# Reading a nanobody interface, one substitution at a time

The target is the plasmid stabilization protein from Candidatus Gottesmanbacteria, possibly one domain of it.

Target sequence: MKQIVFSTSFRKAYRERIVLHPHLVKLFRKKFKIFKSKDQVELYIHALGGRMTGQSAFFLDYDLRLVFKETKNSYIFIDIGTHPQVYQ

Starting nanobody, the first reference, numbered sequentially from its first residue: QVQLQESGGGLVQAGGSLRLSCAASGSISNIFLVGWYRQAPGKEREQVAGILKDGITGYADSVKGRFTISRDNDTVYLQMNSLKPEDTAVYYCAARQPSLRRRFGSTQYWGQGTQVTVSS

Predicted structure:
Amino acid sequence: MKQIVFSTSFRKAYRERIVLHPHLVKLFRKKFKIFKSKDQVELYIHALGGRMTGQSAFFLDYDLRLVFKETKNSYIFIDIGTHPQVYQ
Amino acid sequence: QVQLQESGGGLVQAGGSLRLSCAASGSISNIFLVGWYRQAPGKEREQVAGILKDGITGYADSVKGRFTISRDNDTVYLQMNSLKPEDTAVYYCAARQPSLRRRFGSTQYWGQGTQVTVSS
Repeated sequence: MKQIVFSTSFRKAYRERIVLHPHLVKLFRKKFKIFKSKDQVELYIHALGGRMTGQSAFFLDYDLRLVFKETKNSYIFIDIGTHPQVYQ
Repeated sequence: QVQLQESGGGLVQAGGSLRLSCAASGSISNIFLVGWYRQAPGKEREQVAGILKDGITGYADSVKGRFTISRDNDTVYLQMNSLKPEDTAVYYCAARQPSLRRRFGSTQYWGQGTQVTVSS
């Protein structure tokens, strides 16, 4: 399993959008556990296009997404939030 | 409020194919995710595939390259190719809508299931 790095932008987004909502903290922890596991079907991981080319996203629930980038040695978590917040 | 009807299960020899269908009816306009799950005897139910409203799909590693999920209007299909005895299970369709009670939550509805049996 590649190393997972929480970027400065991810930590800021998490603090501003997720931390104050216990339901969302629980949801992130569940999905993060799945991301680290072998079978990731629940995440709907997909590559992004346009100005976000080279990045990927996975699904948390209805309107919530996590954006990350894969490098040779790591996954870099970039952003977390609603669809409009992360795909602008 | 949502009713799901699976069809297309049956008995098939290993290496064969089946196509499962899941027809949704009722208050279905807000469905944003449909998934296929399976449960073999003595095992926990597991998700094998899913499709989001915008068309993004996901697959379990055990079925990648063999199973394809697709949607046509209110019906979601699971095309199952190169079937193996370990694919034997009851297959369930499930649909999710946004929760009215919880921000960023969802409610999931289940069908009754359809049996798939793969003989060697």

Every structure here is a computed model, and every outcome is a predicted change in binding that nobody has measured.

## Around the target's Y44 and H23

Following L52→M in CDR2 and R102→L in CDR3, how does the binder compare with the reference in its predicted binding to the target? It is predicted to bind better, so both substitutions carry forward. M52 packs against the target's Y44 and F59, as L52 did, and L102 still rests on the target's H23, as R102 did. Elsewhere, the binder's R96 gains a salt bridge with the target's D61. One possible reason is that an uncharged leucine suits the spot beside H23 better than a charged arginine, but the pair was changed together.

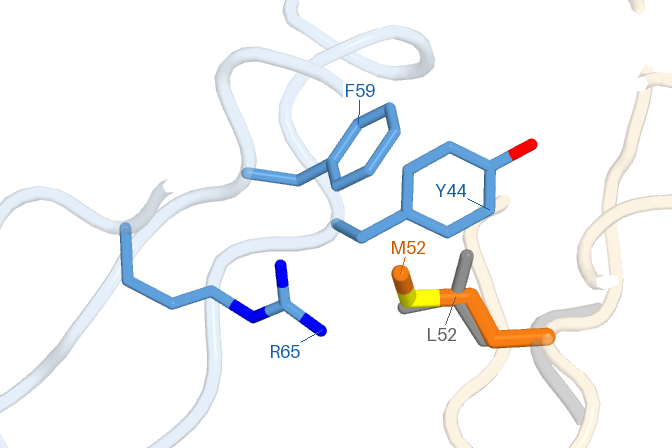
Close-up of L52→M with the target's Y44, F59 and R65; the old side chain is gray, the new one orange and the target's residues blue. Here and below, any dashes link polar atoms that lie close in one sampled model; the discussion ignores those that don't recur across predictions.

Is predicted binding lost with L33→W in CDR1 and G50→S in CDR2? Yes, it declines by a large margin, and the reference stays as it was. L33 packs on the target's Y44 and F59, while G50 only grazes Y44. The mutant has no reliable modelled pose, so its new contacts can't be read. Tryptophan is much bulkier than leucine and may not fit between those two aromatic residues; the serine's share is unknown.

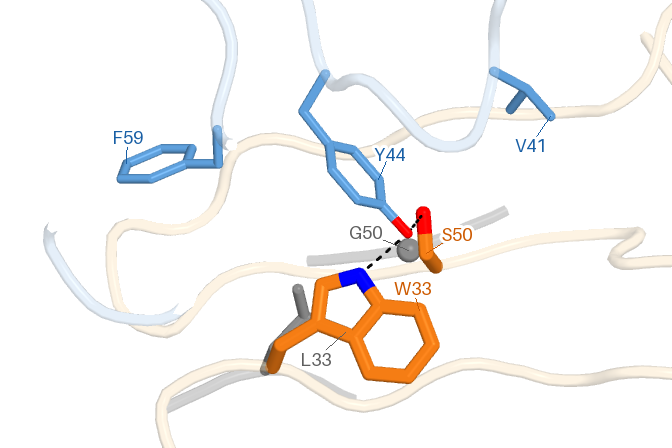
Close-up of L33→W and G50→S with the target's V41, Y44 and F59.

Is the pair I56→T in CDR2 and P98→A in CDR3 a gain-of-affinity change? No, predicted affinity falls far below the reference, which is kept. Locally little seems wrong: T56 touches the target's Y44 and H46, where I56 packed on H46 alone, and A98 still packs on Y62, as P98 did. The losses lie elsewhere in CDR3. R96 gives up its salt bridge with D61, L102 leaves H23, and the hydrogen bond from R103's backbone to H23 disappears. The contacts don't show which substitution is responsible.

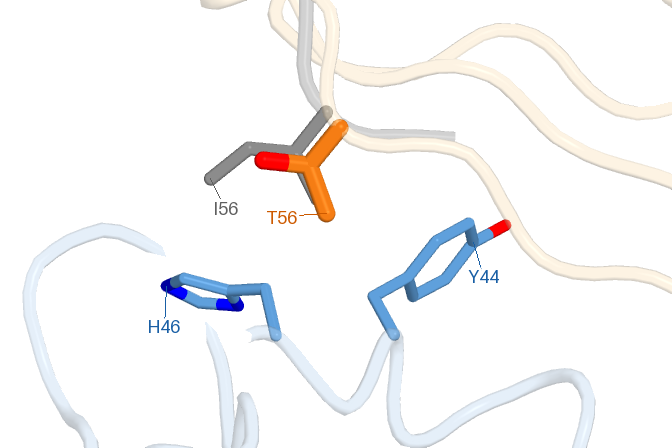
Close-up of I56→T with the target's Y44 and H46.

Do G58→L in CDR2 and R103→Y in CDR3 hurt or help the binder's predicted binding? They hurt it badly, and neither is kept. In the reference, G58 lightly touches the target's V41 and Y44, and R103 reaches H23 through a backbone hydrogen bond. The mutant can't be placed with confidence, so the fate of both contacts is unknown. Leucine is far larger than glycine, and crowding at position 58 is a plausible cause, though R103→Y could also contribute.

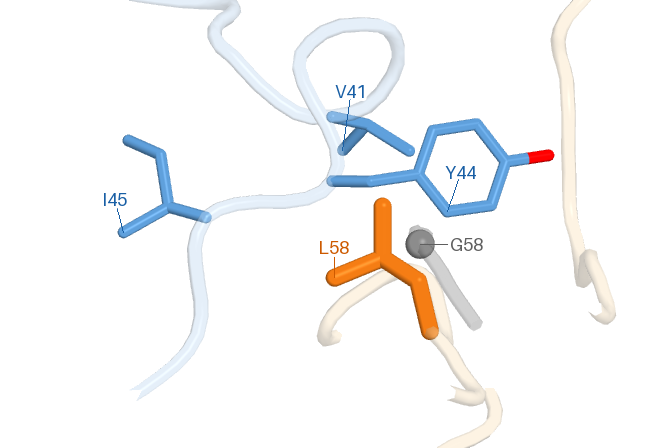
Close-up of G58→L with the target's V41, Y44 and I45.

How would you describe the impact of L33→A in CDR1 and L102→R in CDR3 on predicted binding? Negative, most likely, so the reference stands. L33 packs on the target's Y44 and F59, but A33 only brushes Y44. At H23, L102's packing thins to a light touch from R102, and R103's backbone hydrogen bond to H23 is lost. Alanine is probably too small to fill leucine's place, while arginine brings back a charge beside the histidine. The two effects can't be separated.

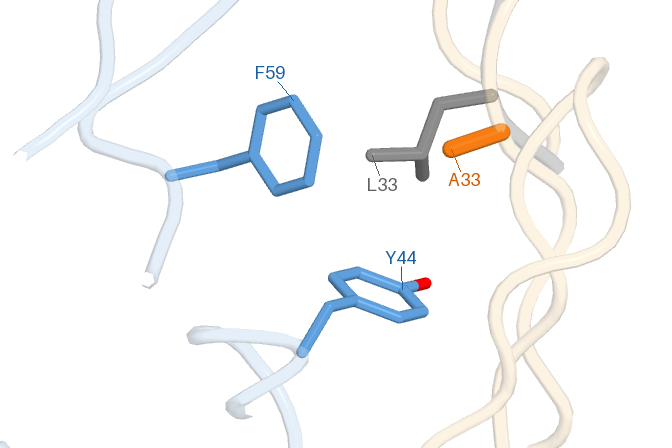
Close-up of L33→A with the target's Y44 and F59.

## From Y62 and D61 back to Y44

Following F32→R in CDR1 and Y59→L in CDR2, how does the mutant compare with the reference? It is predicted to bind far worse, and the reference is unchanged. F32 packs on the target's F59 and Y62; R32 keeps only Y62. Position 59 barely touches V41 before and after. The binder's L33 also loses F59, while I56, A60 and S106 pick up contacts with F59, V41 and Y62 respectively. Those gains evidently don't compensate in the prediction. Putting a charged side chain where an aromatic ring met aromatic residues may be the cost.

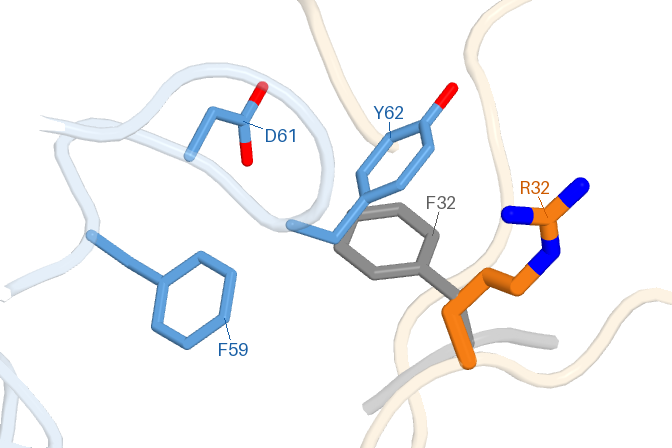
Close-up of F32→R with the target's F59, D61 and Y62.

Is predicted binding lost with I51→L in CDR2 and R96→L in CDR3? Yes, heavily, and neither substitution is kept. I51 makes only slight contact with the target's Y44, whereas R96 forms a salt bridge with D61. No trustworthy pose is available for the mutant. Leucine carries no charge, so it can't pair with D61 as arginine does, and that loss is a likely contributor. The part played by I51→L remains open.

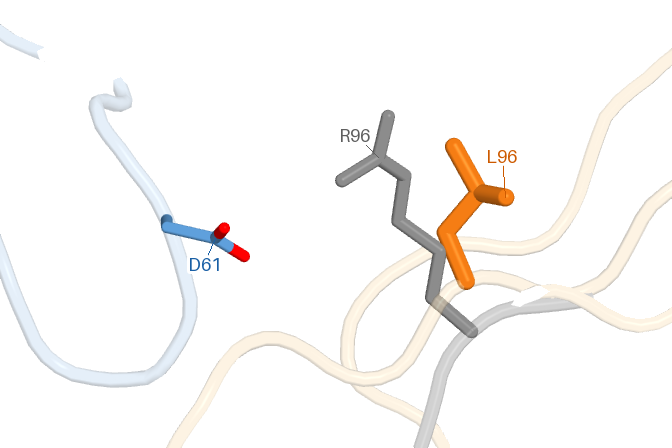
Close-up of R96→L with the target's D61, the variant laid onto the earlier design's pose.

Is the pair G50→D in CDR2 and L102→Y in CDR3 a gain-of-affinity change? No, it reduces predicted affinity sharply, and the reference stays. G50 sits lightly against the target's Y44, and L102 packs on H23. With no dependable pose for the mutant, contacts can't explain the drop. Aspartate adds both size and negative charge where glycine had neither, which may be poorly tolerated, but tyrosine at 102 could be just as much to blame.

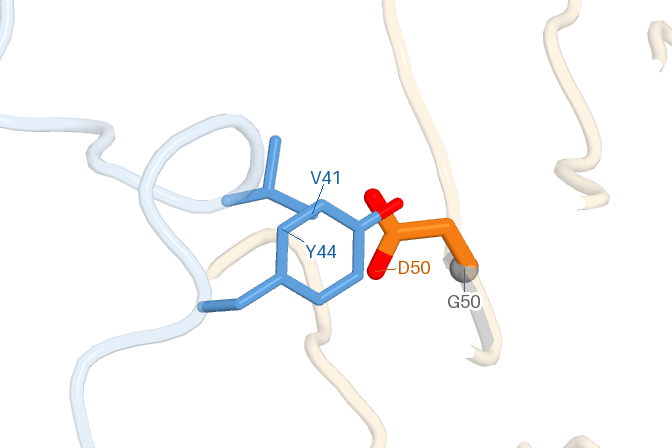
Close-up of G50→D with the target's V41 and Y44, the variant laid onto the earlier design's pose.

Do G58→A in CDR2 and R96→K in CDR3 hurt or help predicted binding? They help, and both join the reference. G58 barely met the target's V41 and Y44; A58 packs on both. The binder's I56 also gains packing on Y44. At D61, the salt bridge made by R96 gives way to a light touch from K96, which still carries a positive charge. The small apolar methyl group of alanine may account for some of the improvement, but the lysine's share isn't isolated.

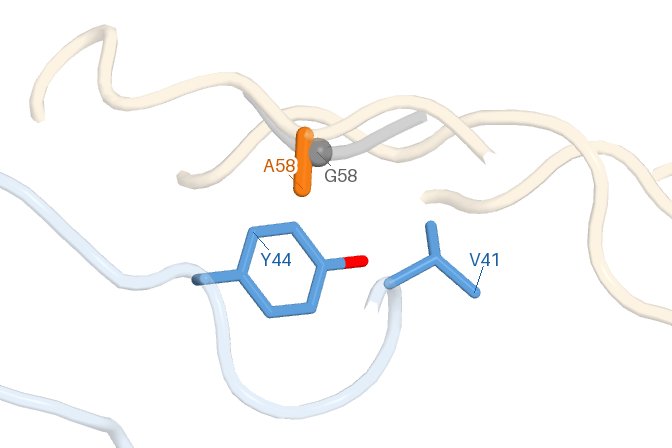
Close-up of G58→A with the target's V41 and Y44.

## Along CDR3 and the edge of CDR2

How would you describe the impact of P98→Y and L102→N, both in CDR3, on predicted binding? Negative, most likely, and the reference is retained. Y98 packs on the target's Y62, just as P98 did. N102, however, has no steady contact with the target, whereas L102 packs on H23. R103's backbone hydrogen bond to H23 goes too, and F104 trades T82 for H23. Polar asparagine is probably a poor substitute for leucine's apolar packing, though P98→Y isn't cleared.

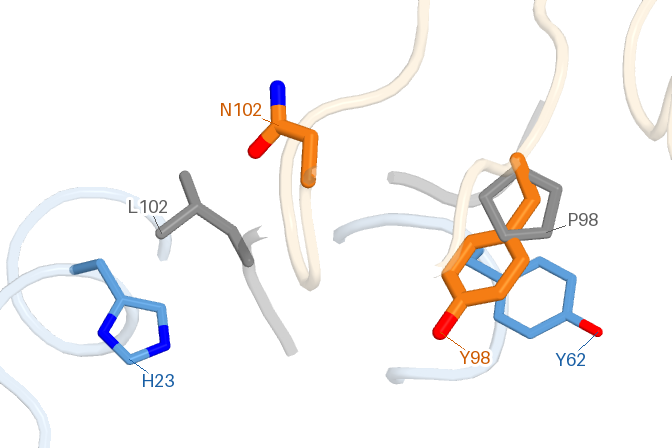
Close-up of P98→Y and L102→N with the target's H23 and Y62.

Following I56→A in CDR2 and R103→N in CDR3, how does the binder compare with the reference? Its predicted binding is far worse, so both substitutions are dropped. I56 packs on the target's Y44 and H46, but A56 hardly reaches either. R103's backbone hydrogen bond to H23 is replaced by a faint contact from N103. The shorter alanine side chain likely leaves apolar surface uncovered; how much the change at 103 adds can't be told.

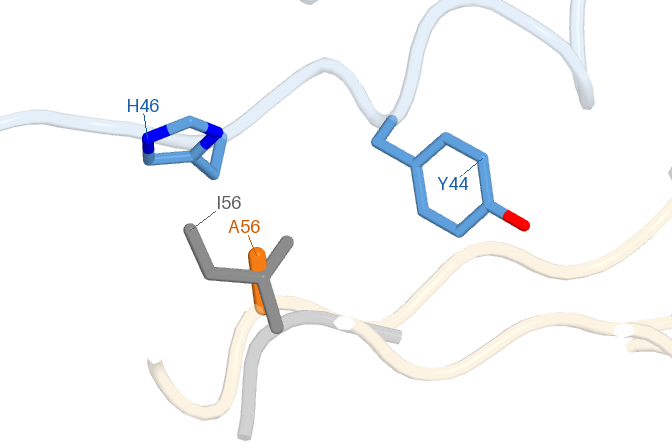
Close-up of I56→A with the target's Y44 and H46.

Is predicted binding lost with Y59→I in CDR2? No, it's preserved at about the same level, and the reference keeps Y59. Both tyrosine and isoleucine make only marginal contact with the target's V41. The binder's framework residue Q47 gains packing on the target's E42, without a clear predicted benefit. Since this substitution is made alone, it suggests that the side chain at 59 has little direct work to do.

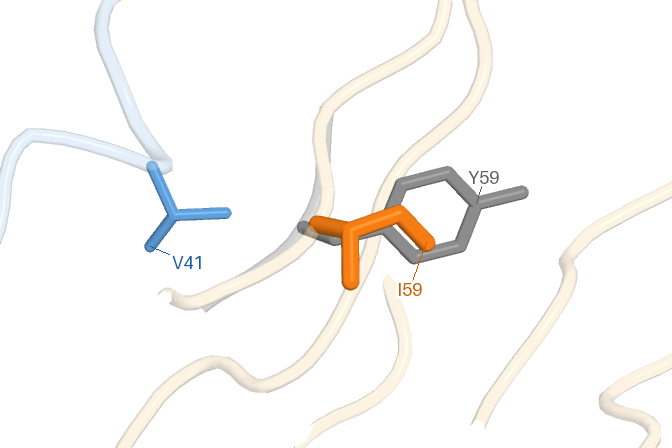
Close-up of Y59→I with the target's V41.

Is the pair M52→L in CDR2 and L102→R in CDR3 a gain-of-affinity change? No, it reduces predicted affinity, and M52 and L102 stay in the reference. L52 packs on the target's Y44 and F59, just as M52 does, and R102 packs on H23, just as L102 does. The listed contacts therefore don't explain the decline. A charge beside H23 may again be unfavorable, but methionine's contribution remains tied to leucine's.

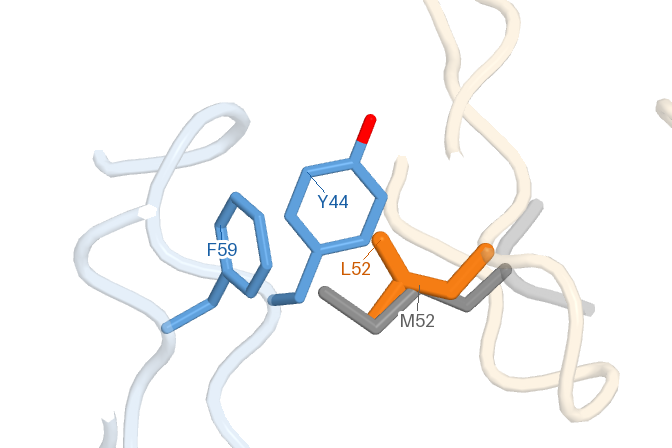
Close-up of M52→L with the target's Y44 and F59.

## F104, S106 and the center of CDR1

Do G50→V in CDR2 and F104→M in CDR3 hurt or help predicted binding? They hurt it severely, and the reference is untouched. F104 packs on the target's L24 and T82, while G50 lightly meets Y44. The mutant lacks a convincing pose, so neither new contact can be described. Methionine is apolar but has no aromatic ring, which may matter at 104; valine's extra bulk at 50 is an equally open explanation.

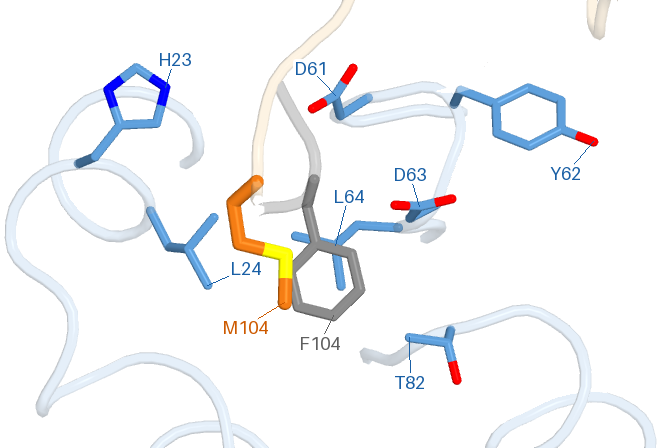
Close-up of F104→M with the target's H23, L24, D61, Y62, D63, L64 and T82.

How would you describe the impact of I56→N in CDR2 and F104→W in CDR3 on predicted binding? Strongly negative, most likely, so the reference remains. N56 hydrogen-bonds to the backbone of the target's Y44 and to H46, and still packs on H46, but I56's packing on Y44 is gone. W104 keeps F104's contacts with L24 and T82. Polar asparagine may not repay the lost apolar packing, even with new hydrogen bonds. Tryptophan's larger size could also be costly.

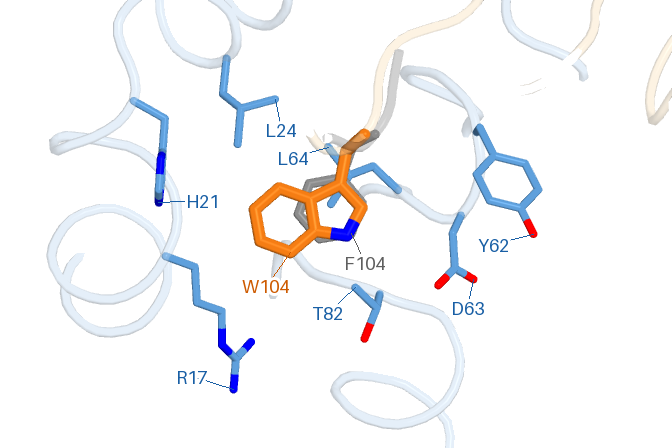
Close-up of F104→W with the target's R17, H21, L24, Y62, D63, L64 and T82.

Following I51→K in CDR2 and S106→Q in CDR3, how does the mutant compare with the reference? It is predicted to bind far worse, and neither substitution is adopted. K51 touches the target's Y44 as faintly as I51 did. S106 hydrogen-bonds to D61, whereas Q106 only skims F59, D61 and Y62. R103's backbone hydrogen bond to H23 is lost as well. The longer glutamine may fit less well than the compact serine, although the new charge at 51 can't be excluded.

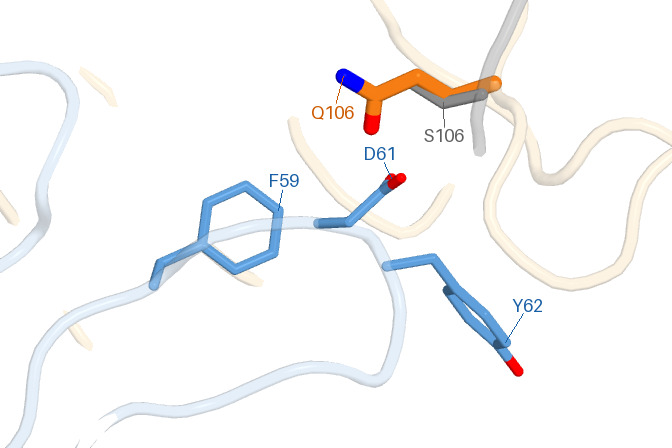
Close-up of S106→Q with the target's F59, D61 and Y62.

Is predicted binding lost with I28→T in CDR1 and F104→Y in CDR3? No, it's preserved, about level with the reference, which keeps I28 and F104. Residue 28 has no steady contact with the target in either form. Y104 packs on the target's L24 and T82, as F104 does, and S106 gains a backbone hydrogen bond to D61. Tyrosine retains the aromatic ring, which probably explains why it is tolerated here.

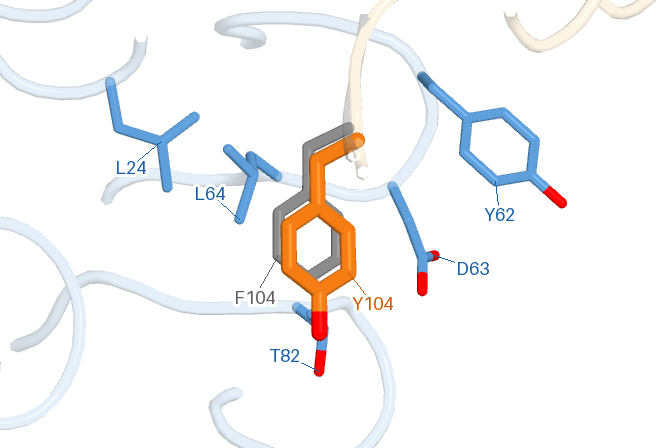
Close-up of F104→Y with the target's L24, Y62, D63, L64 and T82.

Is the pair Y59→R in CDR2 and G105→R in CDR3 a gain-of-affinity change? No, predicted affinity is about unchanged, and neither arginine is kept. R59 grazes the target's V41 much as Y59 did. G105 lightly touches D61 and Y62, while R105 packs on H23 instead. That additional packing brings no clear predicted gain, perhaps because a positive charge beside a histidine offers little.

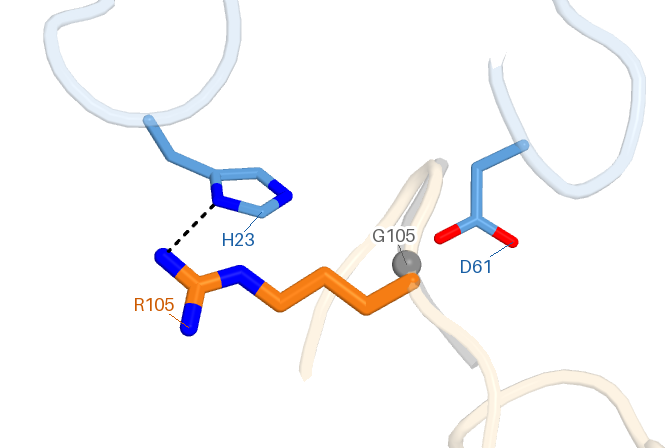
Close-up of G105→R with the target's H23 and D61.

Does L33→Q in CDR1 hurt or help predicted binding? It helps, and Q33 enters the reference. Q33 keeps L33's packing on the target's Y44 but gives up F59, and the binder's F32 leaves F59 too. In exchange, I56 packs on F59, K96 forms a salt bridge with D61, and F104 makes a backbone-to-backbone hydrogen bond with Y62. Glutamine is close to leucine in size, so it can plausibly hold the Y44 contact while neighbors settle differently. No other substitution shares the credit.

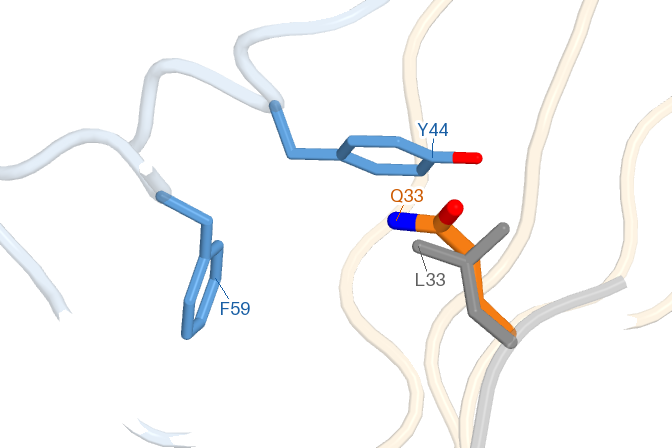
Close-up of L33→Q with the target's Y44 and F59.

## The final design

The best design overall carries L33→Q, L52→M, G58→A, R96→K and R102→L. It is predicted to bind far better than the starting nanobody, with a confidently modelled interface.

Final sequence: QVQLQESGGGLVQAGGSLRLSCAASGSISNIFQVGWYRQAPGKEREQVAGIMKDGITAYADSVKGRFTISRDNDTVYLQMNSLKPEDTAVYYCAAKQPSLRLRFGSTQYWGQGTQVTVSS

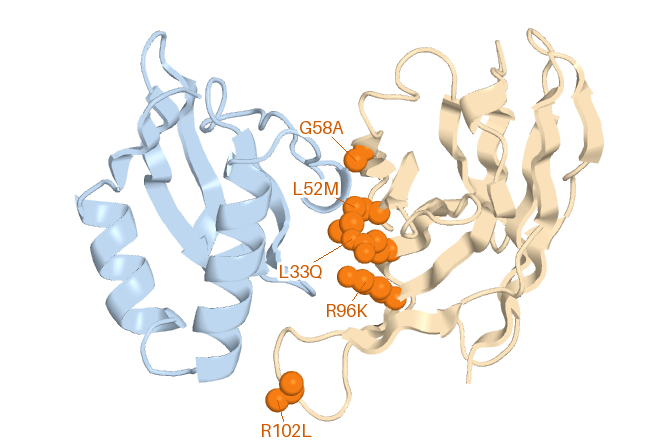
The whole final complex, with the target in pale blue, the binder in pale orange and the side chains that differ from the start as orange spheres.

## What this target wants from a binder

The predictions favor a snug, mostly apolar surface around the target's Y44, V41, H46 and F59. Position 56 wants isoleucine: threonine, alanine and asparagine all accompany large predicted losses, though always with a partner. Position 58 favors a small alanine, while leucine appears in a failed pair. Position 33 favors glutamine, the one preference here tested alone; tryptophan and alanine fare worse in pairs. Methionine at 52 is favored only alongside leucine at 102.

Near D61, keep a positive charge at 96 and the compact serine at 106. Beside H23, leucine is the best choice seen at 102; arginine, asparagine and tyrosine all occur in weaker pairs. At 104, facing L24, D63, L64 and T82, use phenylalanine or tyrosine, and be wary of methionine and tryptophan. Keep an aromatic residue at 32 against Y62, since arginine there coincides with a steep predicted loss.

Avoid adding bulk or charge at glycine 50, where every substitution tried belongs to a much weaker pair. Position 59 is more forgiving and offers room for changes made for other reasons. One untested idea remains: the binder's E46 lies near the target's D39, and two like charges there may be worth relieving.